# Mutating a nanobody against a Microbacterium protein-tyrosine-phosphatase

Target, a protein-tyrosine-phosphatase from an unclassified Microbacterium: MNVCFVCFGNVCRSPTAEIIFFELVKEAGLSESIRVTSAGVAAVSGQPLDQGSAATLRRHGYRHLAHSARRFGPHWFDNCDLIMVSDAEVAQHVLDSARTDEERQRVRLLAPDGVPNPWGGDRTAYESAYDSIDRACRELLRSLRPDAAPGALGQA

Starting nanobody, numbered sequentially along the chain: QVQLQESGGGLVQPGGSLRLSCAASGLSSGYNQFSWYRQAPGKERELVANTAGGDGDTQYADSVKGRFTISRDNAKNTVSLQMNSLKPEDTAVYYCNLLVFDYPLVYDYWGQGTQVTVSS

All structures and binding outcomes here were computed rather than measured.

## Tyr103Phe

According to the model, Tyr103Phe likely diminished binding. In the binder's CDR3, Tyr103 lay against target residues Leu109, Leu110, Ala111 and Pro112 and hydrogen-bonded to the Leu110 backbone. Phenylalanine preserved the packing but lacked the hydroxyl, so the missing bond probably explained the loss. The starting design remained the parent sequence.

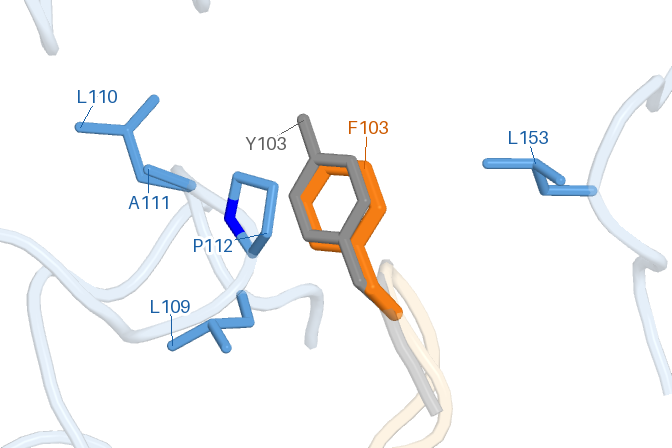
Tyr103Phe, with the old side chain in gray, the new one in orange and target residues Leu109 to Pro112 and Leu153 in blue. Here and below, any dashes link polar atoms that lie close in one sampled model; the discussion ignores those that don't recur across predictions.

## Leu99Asn

With Leu99Asn, predicted affinity for the target fell sharply. The CDR3 leucine had rested on Ala91, Gln92 and Leu95 of a target helix, whereas the mutant could not be placed on the target with confidence. Asparagine is similar in size but polar, and burying its amide against this largely nonpolar patch was probably costly.

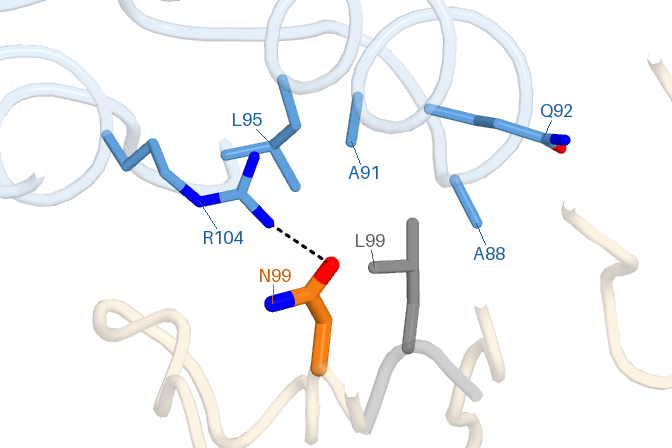
Leu99Asn beside target residues Ala91, Gln92 and Leu95.

## Tyr31Ile

Owing to Tyr31Ile, the modelled complex weakened greatly. Tyr31, in CDR1, had hydrogen-bonded to the backbone of target Ala88 and touched Ala88, Leu109 and Asp113. Isoleucine retained only the Asp113 contact, and binder Gln33 also lost its hold on Ala88. A shorter side chain without a hydroxyl apparently could not span this site.

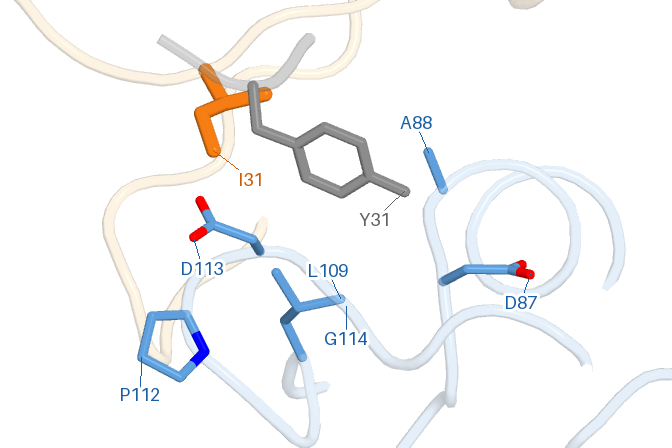
Tyr31Ile near target residues Ala88, Leu109 and Asp113.

## Ser35Ile

Against the target, the Ser35Ile form was predicted to perform far worse than the parent sequence. The CDR1 serine's hydrogen bond to target Gln92 gave way to simple packing, and binder Tyr31 lost its contacts with Ala88, Leu109 and Asp113. The added bulk may have shifted the nanobody. A new salt bridge from binder Arg45 to target Asp96, and contact between binder Asp108 and target Arg104, did not compensate.

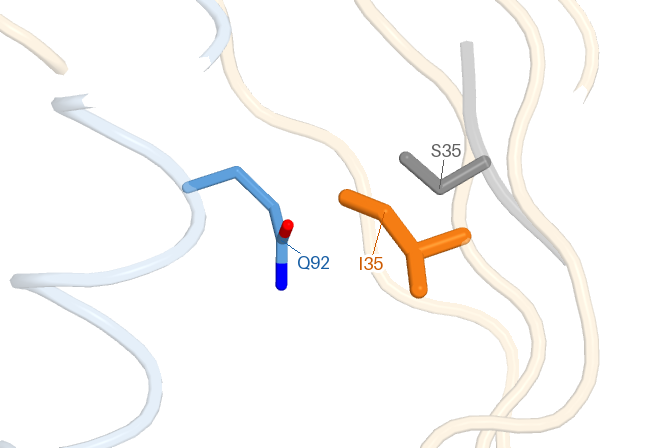
Ser35Ile next to target Gln92.

## Phe101Tyr

Following Phe101Tyr, the complex was predicted to be much less stable. Phe101, in CDR3, had nestled among target Ala88, Ala91 and Leu109, but the mutant yielded no reliable binding arrangement. The only addition was a hydroxyl, which suggested that this hydrophobic site had neither room nor a partner for it.

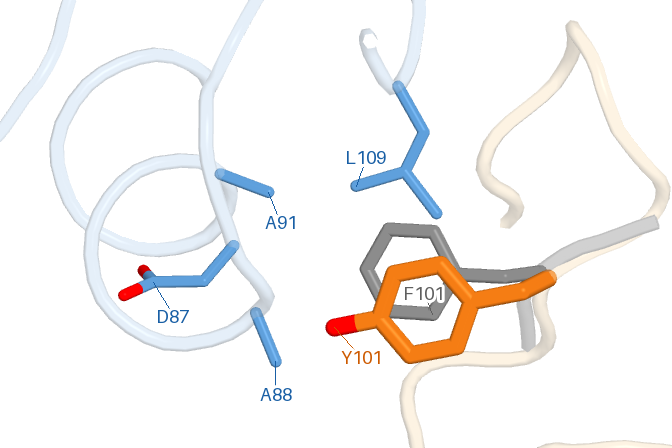
Phe101Tyr among target residues Ala88, Ala91 and Leu109.

## Leu99Phe

The model indicated that Leu99Phe likely reduced binding severely. In place of the leucine's fit against target Ala91, Gln92 and Leu95, no dependable docking emerged. Phenylalanine is hydrophobic but larger and flatter. Taken with the asparagine mutant, this suggested that binder position 99 needed the right shape as well as nonpolar chemistry.

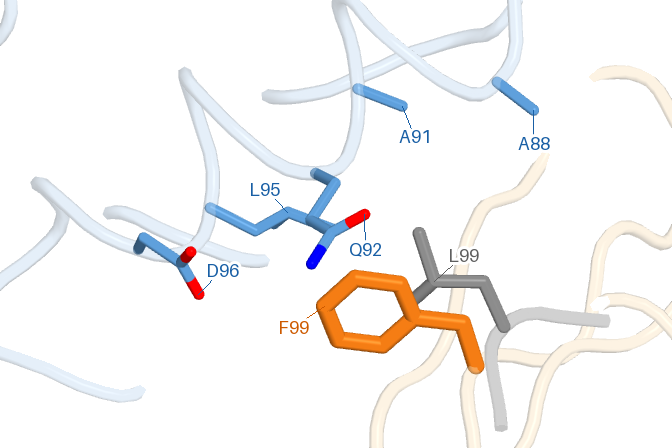
Leu99Phe facing target residues Ala91, Gln92 and Leu95.

## Pro104Ala

With Pro104Ala, expected affinity dropped steeply. The binder's Pro104 had leaned on target Arg108 and formed a backbone-to-backbone hydrogen bond with Leu109, in a target strand. The mutant's position on the target was uncertain. Alanine can make backbone bonds too, so the likelier loss was the proline ring, which restricts the chain and may have held CDR3 in shape.

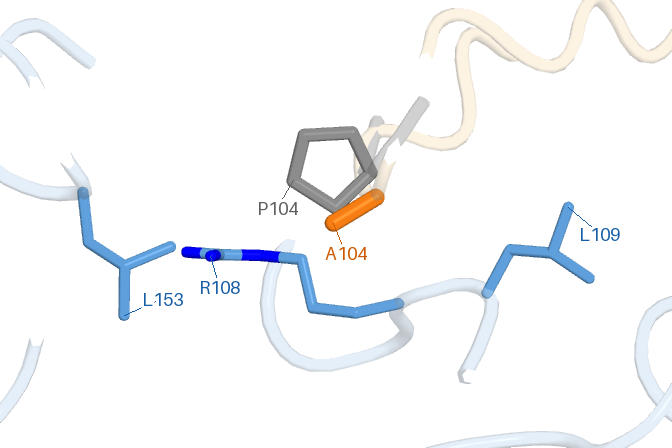
Pro104Ala alongside target residues Arg108, Leu109 and Leu153.

## Pro104Glu

Pro104Glu weakened the predicted complex considerably. A glutamate might in principle have paired with target Arg108, but the proline's contacts with Arg108 and Leu109 were replaced by no trustworthy arrangement. That both a small and a charged replacement fared so poorly supported a structural role for the ring.

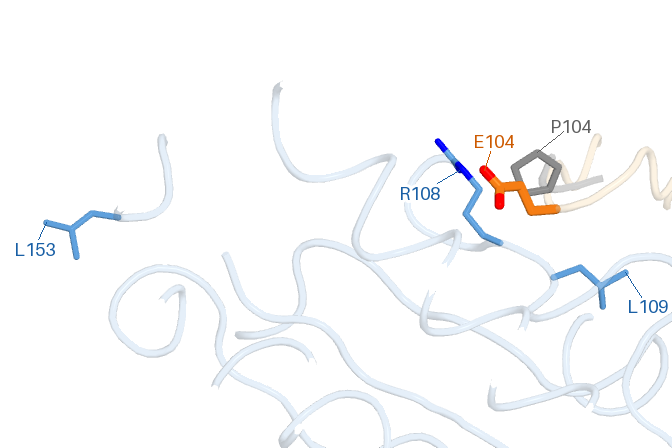
Pro104Glu near target residues Arg108 and Leu109.

## Phe101Met

The Phe101Met form performed worse than the parent sequence in the model. Methionine kept the contacts with target Ala88 and Leu109 but missed Ala91. Binder Leu99 gained Ala88, while Tyr31 lost its target contacts and binder Asp108 came near the similarly charged target Asp96. A flexible nonpolar chain seemed more tolerable than tyrosine, yet a poor substitute for the rigid phenyl ring.

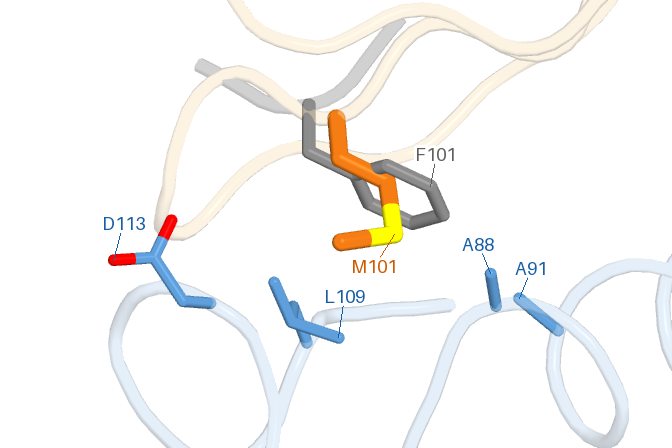
Phe101Met with target residues Ala88, Ala91 and Leu109.

## Asp108Glu

Following Asp108Glu, the computed complex was more stable. The binder's CDR3 aspartate had only grazed target Arg104. Glutamate, longer by a methylene, reached target Gln92 and hydrogen-bonded to it, although it also approached the negatively charged Asp96. The extra reach apparently outweighed that repulsion, and this mutant became the parent sequence.

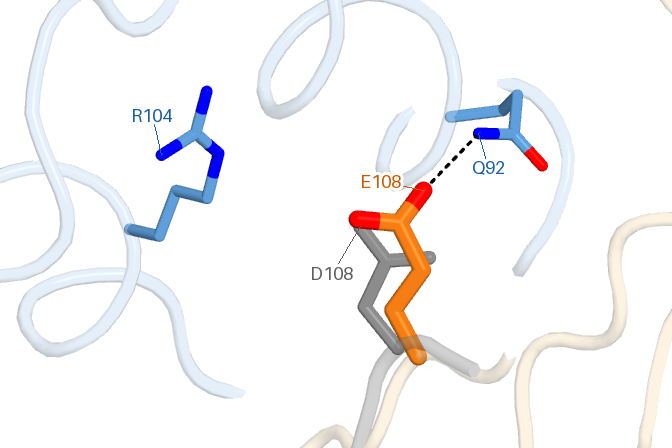
Asp108Glu with target residues Gln92 and Arg104.

## Tyr103Val

By the model's account, Tyr103Val likely diminished binding greatly. In the new parent sequence, the tyrosine covered target Leu109 to Pro112 and also Leu153. Valine kept Leu109, Ala111 and Pro112 but lost Leu153 and Leu110, including the backbone hydrogen bond. Binder Glu108 left the vicinity of target Asp96, without rescuing the mutant. The drop exceeded that seen with phenylalanine, suggesting that ring and hydroxyl each contributed.

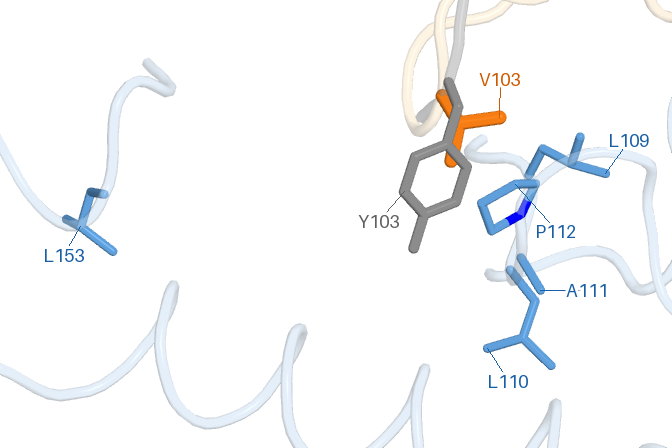
Tyr103Val against target residues Leu109 to Pro112 and Leu153.

## Gln33Leu

With Gln33Leu, predicted affinity increased. In the parent sequence, this CDR1 glutamine touched target Ala88 and hydrogen-bonded to its backbone. Leucine gave up the bond but spread across Ala88, Glu89 and Gln92. Target Gln92 also gained packing from binder Leu47 and a hydrogen bond from Asn50, while losing its bond to binder Glu108. Broader coverage of the helix probably outweighed the lost bonds. The mutation joined Asp108Glu in the parent sequence.

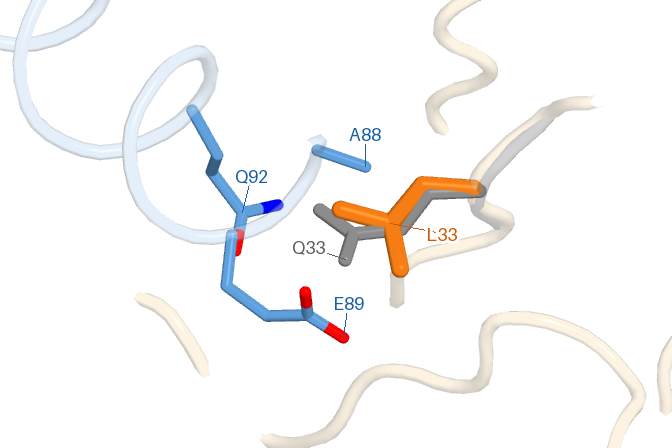
Gln33Leu beside target residues Ala88, Glu89 and Gln92.

## Ala52Tyr

With Ala52Tyr, the modelled complex stayed about as strong as before. The CDR2 alanine had made no consistent contact, whereas tyrosine lay against target Ala88 and Glu89 and hydrogen-bonded to their backbone. These additions brought no clear gain, for reasons the contacts did not reveal, and the mutation was not carried forward.

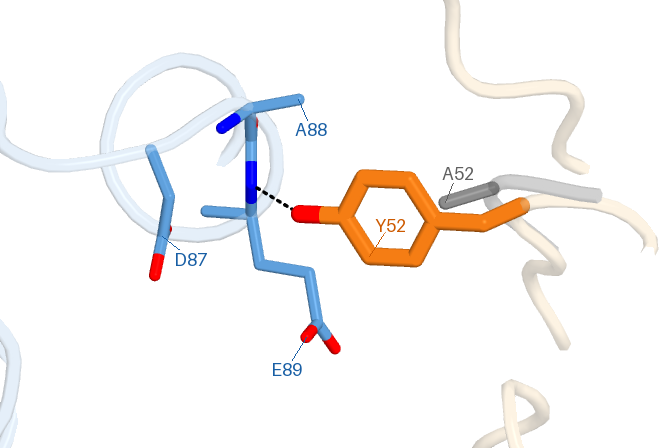
Ala52Tyr near target residues Asp87, Ala88 and Glu89.

## Leu33Ile

The Leu33Ile form was predicted to bind far worse than the parent sequence. Isoleucine kept target Ala88 but lost Glu89 and Gln92, and binder Tyr31 came away from Ala88, Leu109 and Asp113. A new salt bridge between binder Glu108 and target Arg104 did not make up for this. Isoleucine branches closer to the backbone than leucine or glutamine, which may have spoiled the fit.

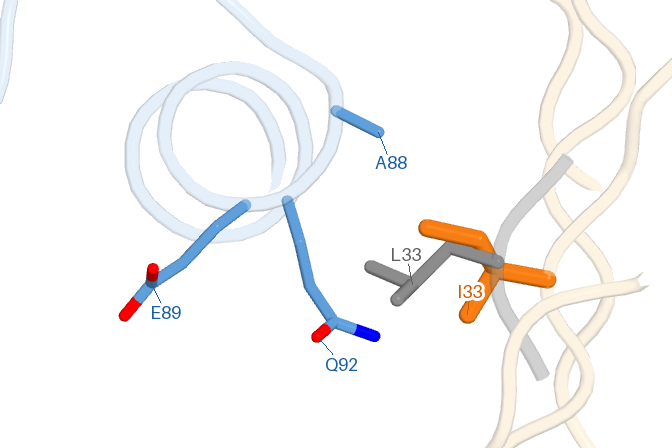
Leu33Ile facing target residues Ala88, Glu89 and Gln92.

## Leu105Gln

Following Leu105Gln, predicted stability was about the same. Both side chains rested on target Arg108, although binder Tyr37 stopped packing against target Gln92 in the mutant. This CDR3 position seemed to accept either polar or nonpolar chemistry. The parent sequence kept its leucine.

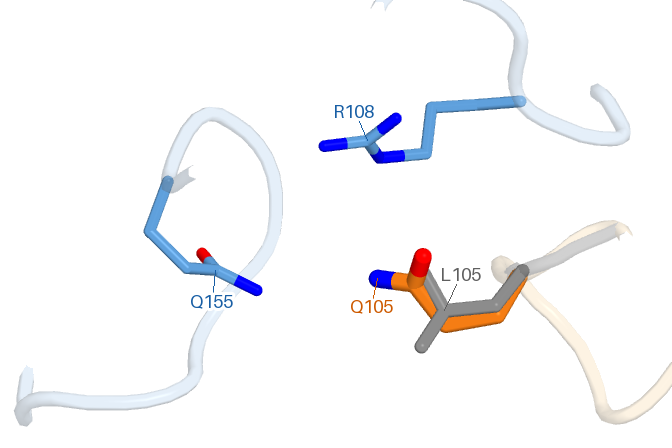
Leu105Gln with target residues Arg108 and Gln155.

## Gln59Arg

The model suggested that Gln59Arg had little effect on binding. The CDR2 glutamine touched target Glu89, and arginine added a salt bridge to that contact, while binder Tyr37 lost its packing on target Gln92. That loss, or competition from water for the charges, may have offset the bridge. The mutation was not kept.

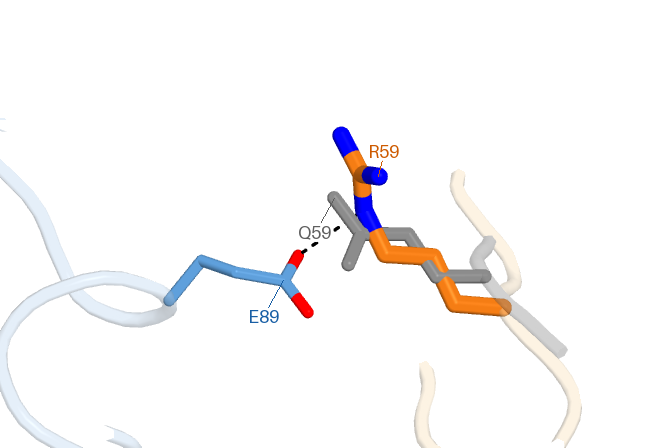
Gln59Arg next to target Glu89.

## The resulting design

The best design carried Asp108Glu and Gln33Leu. It was predicted to bind far better than the starting nanobody, with a confidently modelled interface.

Its sequence: QVQLQESGGGLVQPGGSLRLSCAASGLSSGYNLFSWYRQAPGKERELVANTAGGDGDTQYADSVKGRFTISRDNAKNTVSLQMNSLKPEDTAVYYCNLLVFDYPLVYEYWGQGTQVTVSS

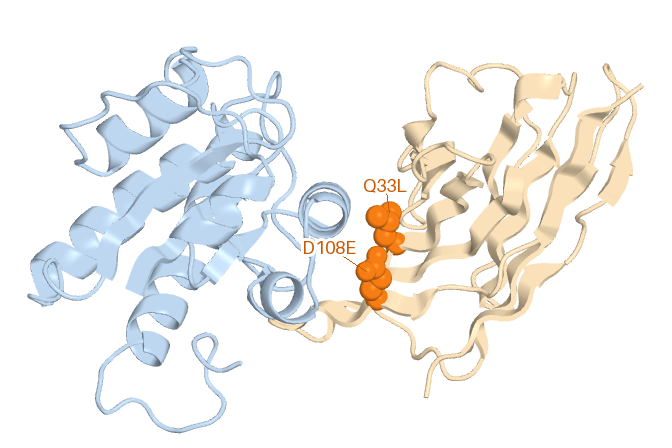
The whole final complex, with the target in pale blue, the binder in pale orange and the mutated side chains as orange spheres.

## What this target wanted from a binder

The predictions favored close coverage of the target helix from Ala88 to Asp96 and of the strand and loop from Arg108 to Gly114. On the helix, they preferred leucine at binder positions 33 and 99, phenylalanine at 101 and a small hydrogen-bonding serine at 35. Target Gln92 was a hub, also engaged by binder Tyr37, Leu47 and Asn50, which were never mutated. Along the strand and loop, the predictions favored Pro104, probably for its rigidity, and tyrosines at 31 and 103, whose rings packed while their hydroxyls could reach the target backbone.

Glutamate was preferred to aspartate at binder position 108, although its bond to target Gln92 was absent from the final model, leaving its contribution there unclear. Positions 52, 59 and 105 tolerated the mutations tried, without predicted gain.

The predictions argued against added polarity at 99 or 101, a flexible chain at 101, extra bulk at 35 or 99, replacing Pro104, and side chains branching near the backbone at 31, 33, 35 or 103. New salt bridges never accompanied a predicted improvement, while every mutant that dislodged Tyr31 was predicted to bind worse.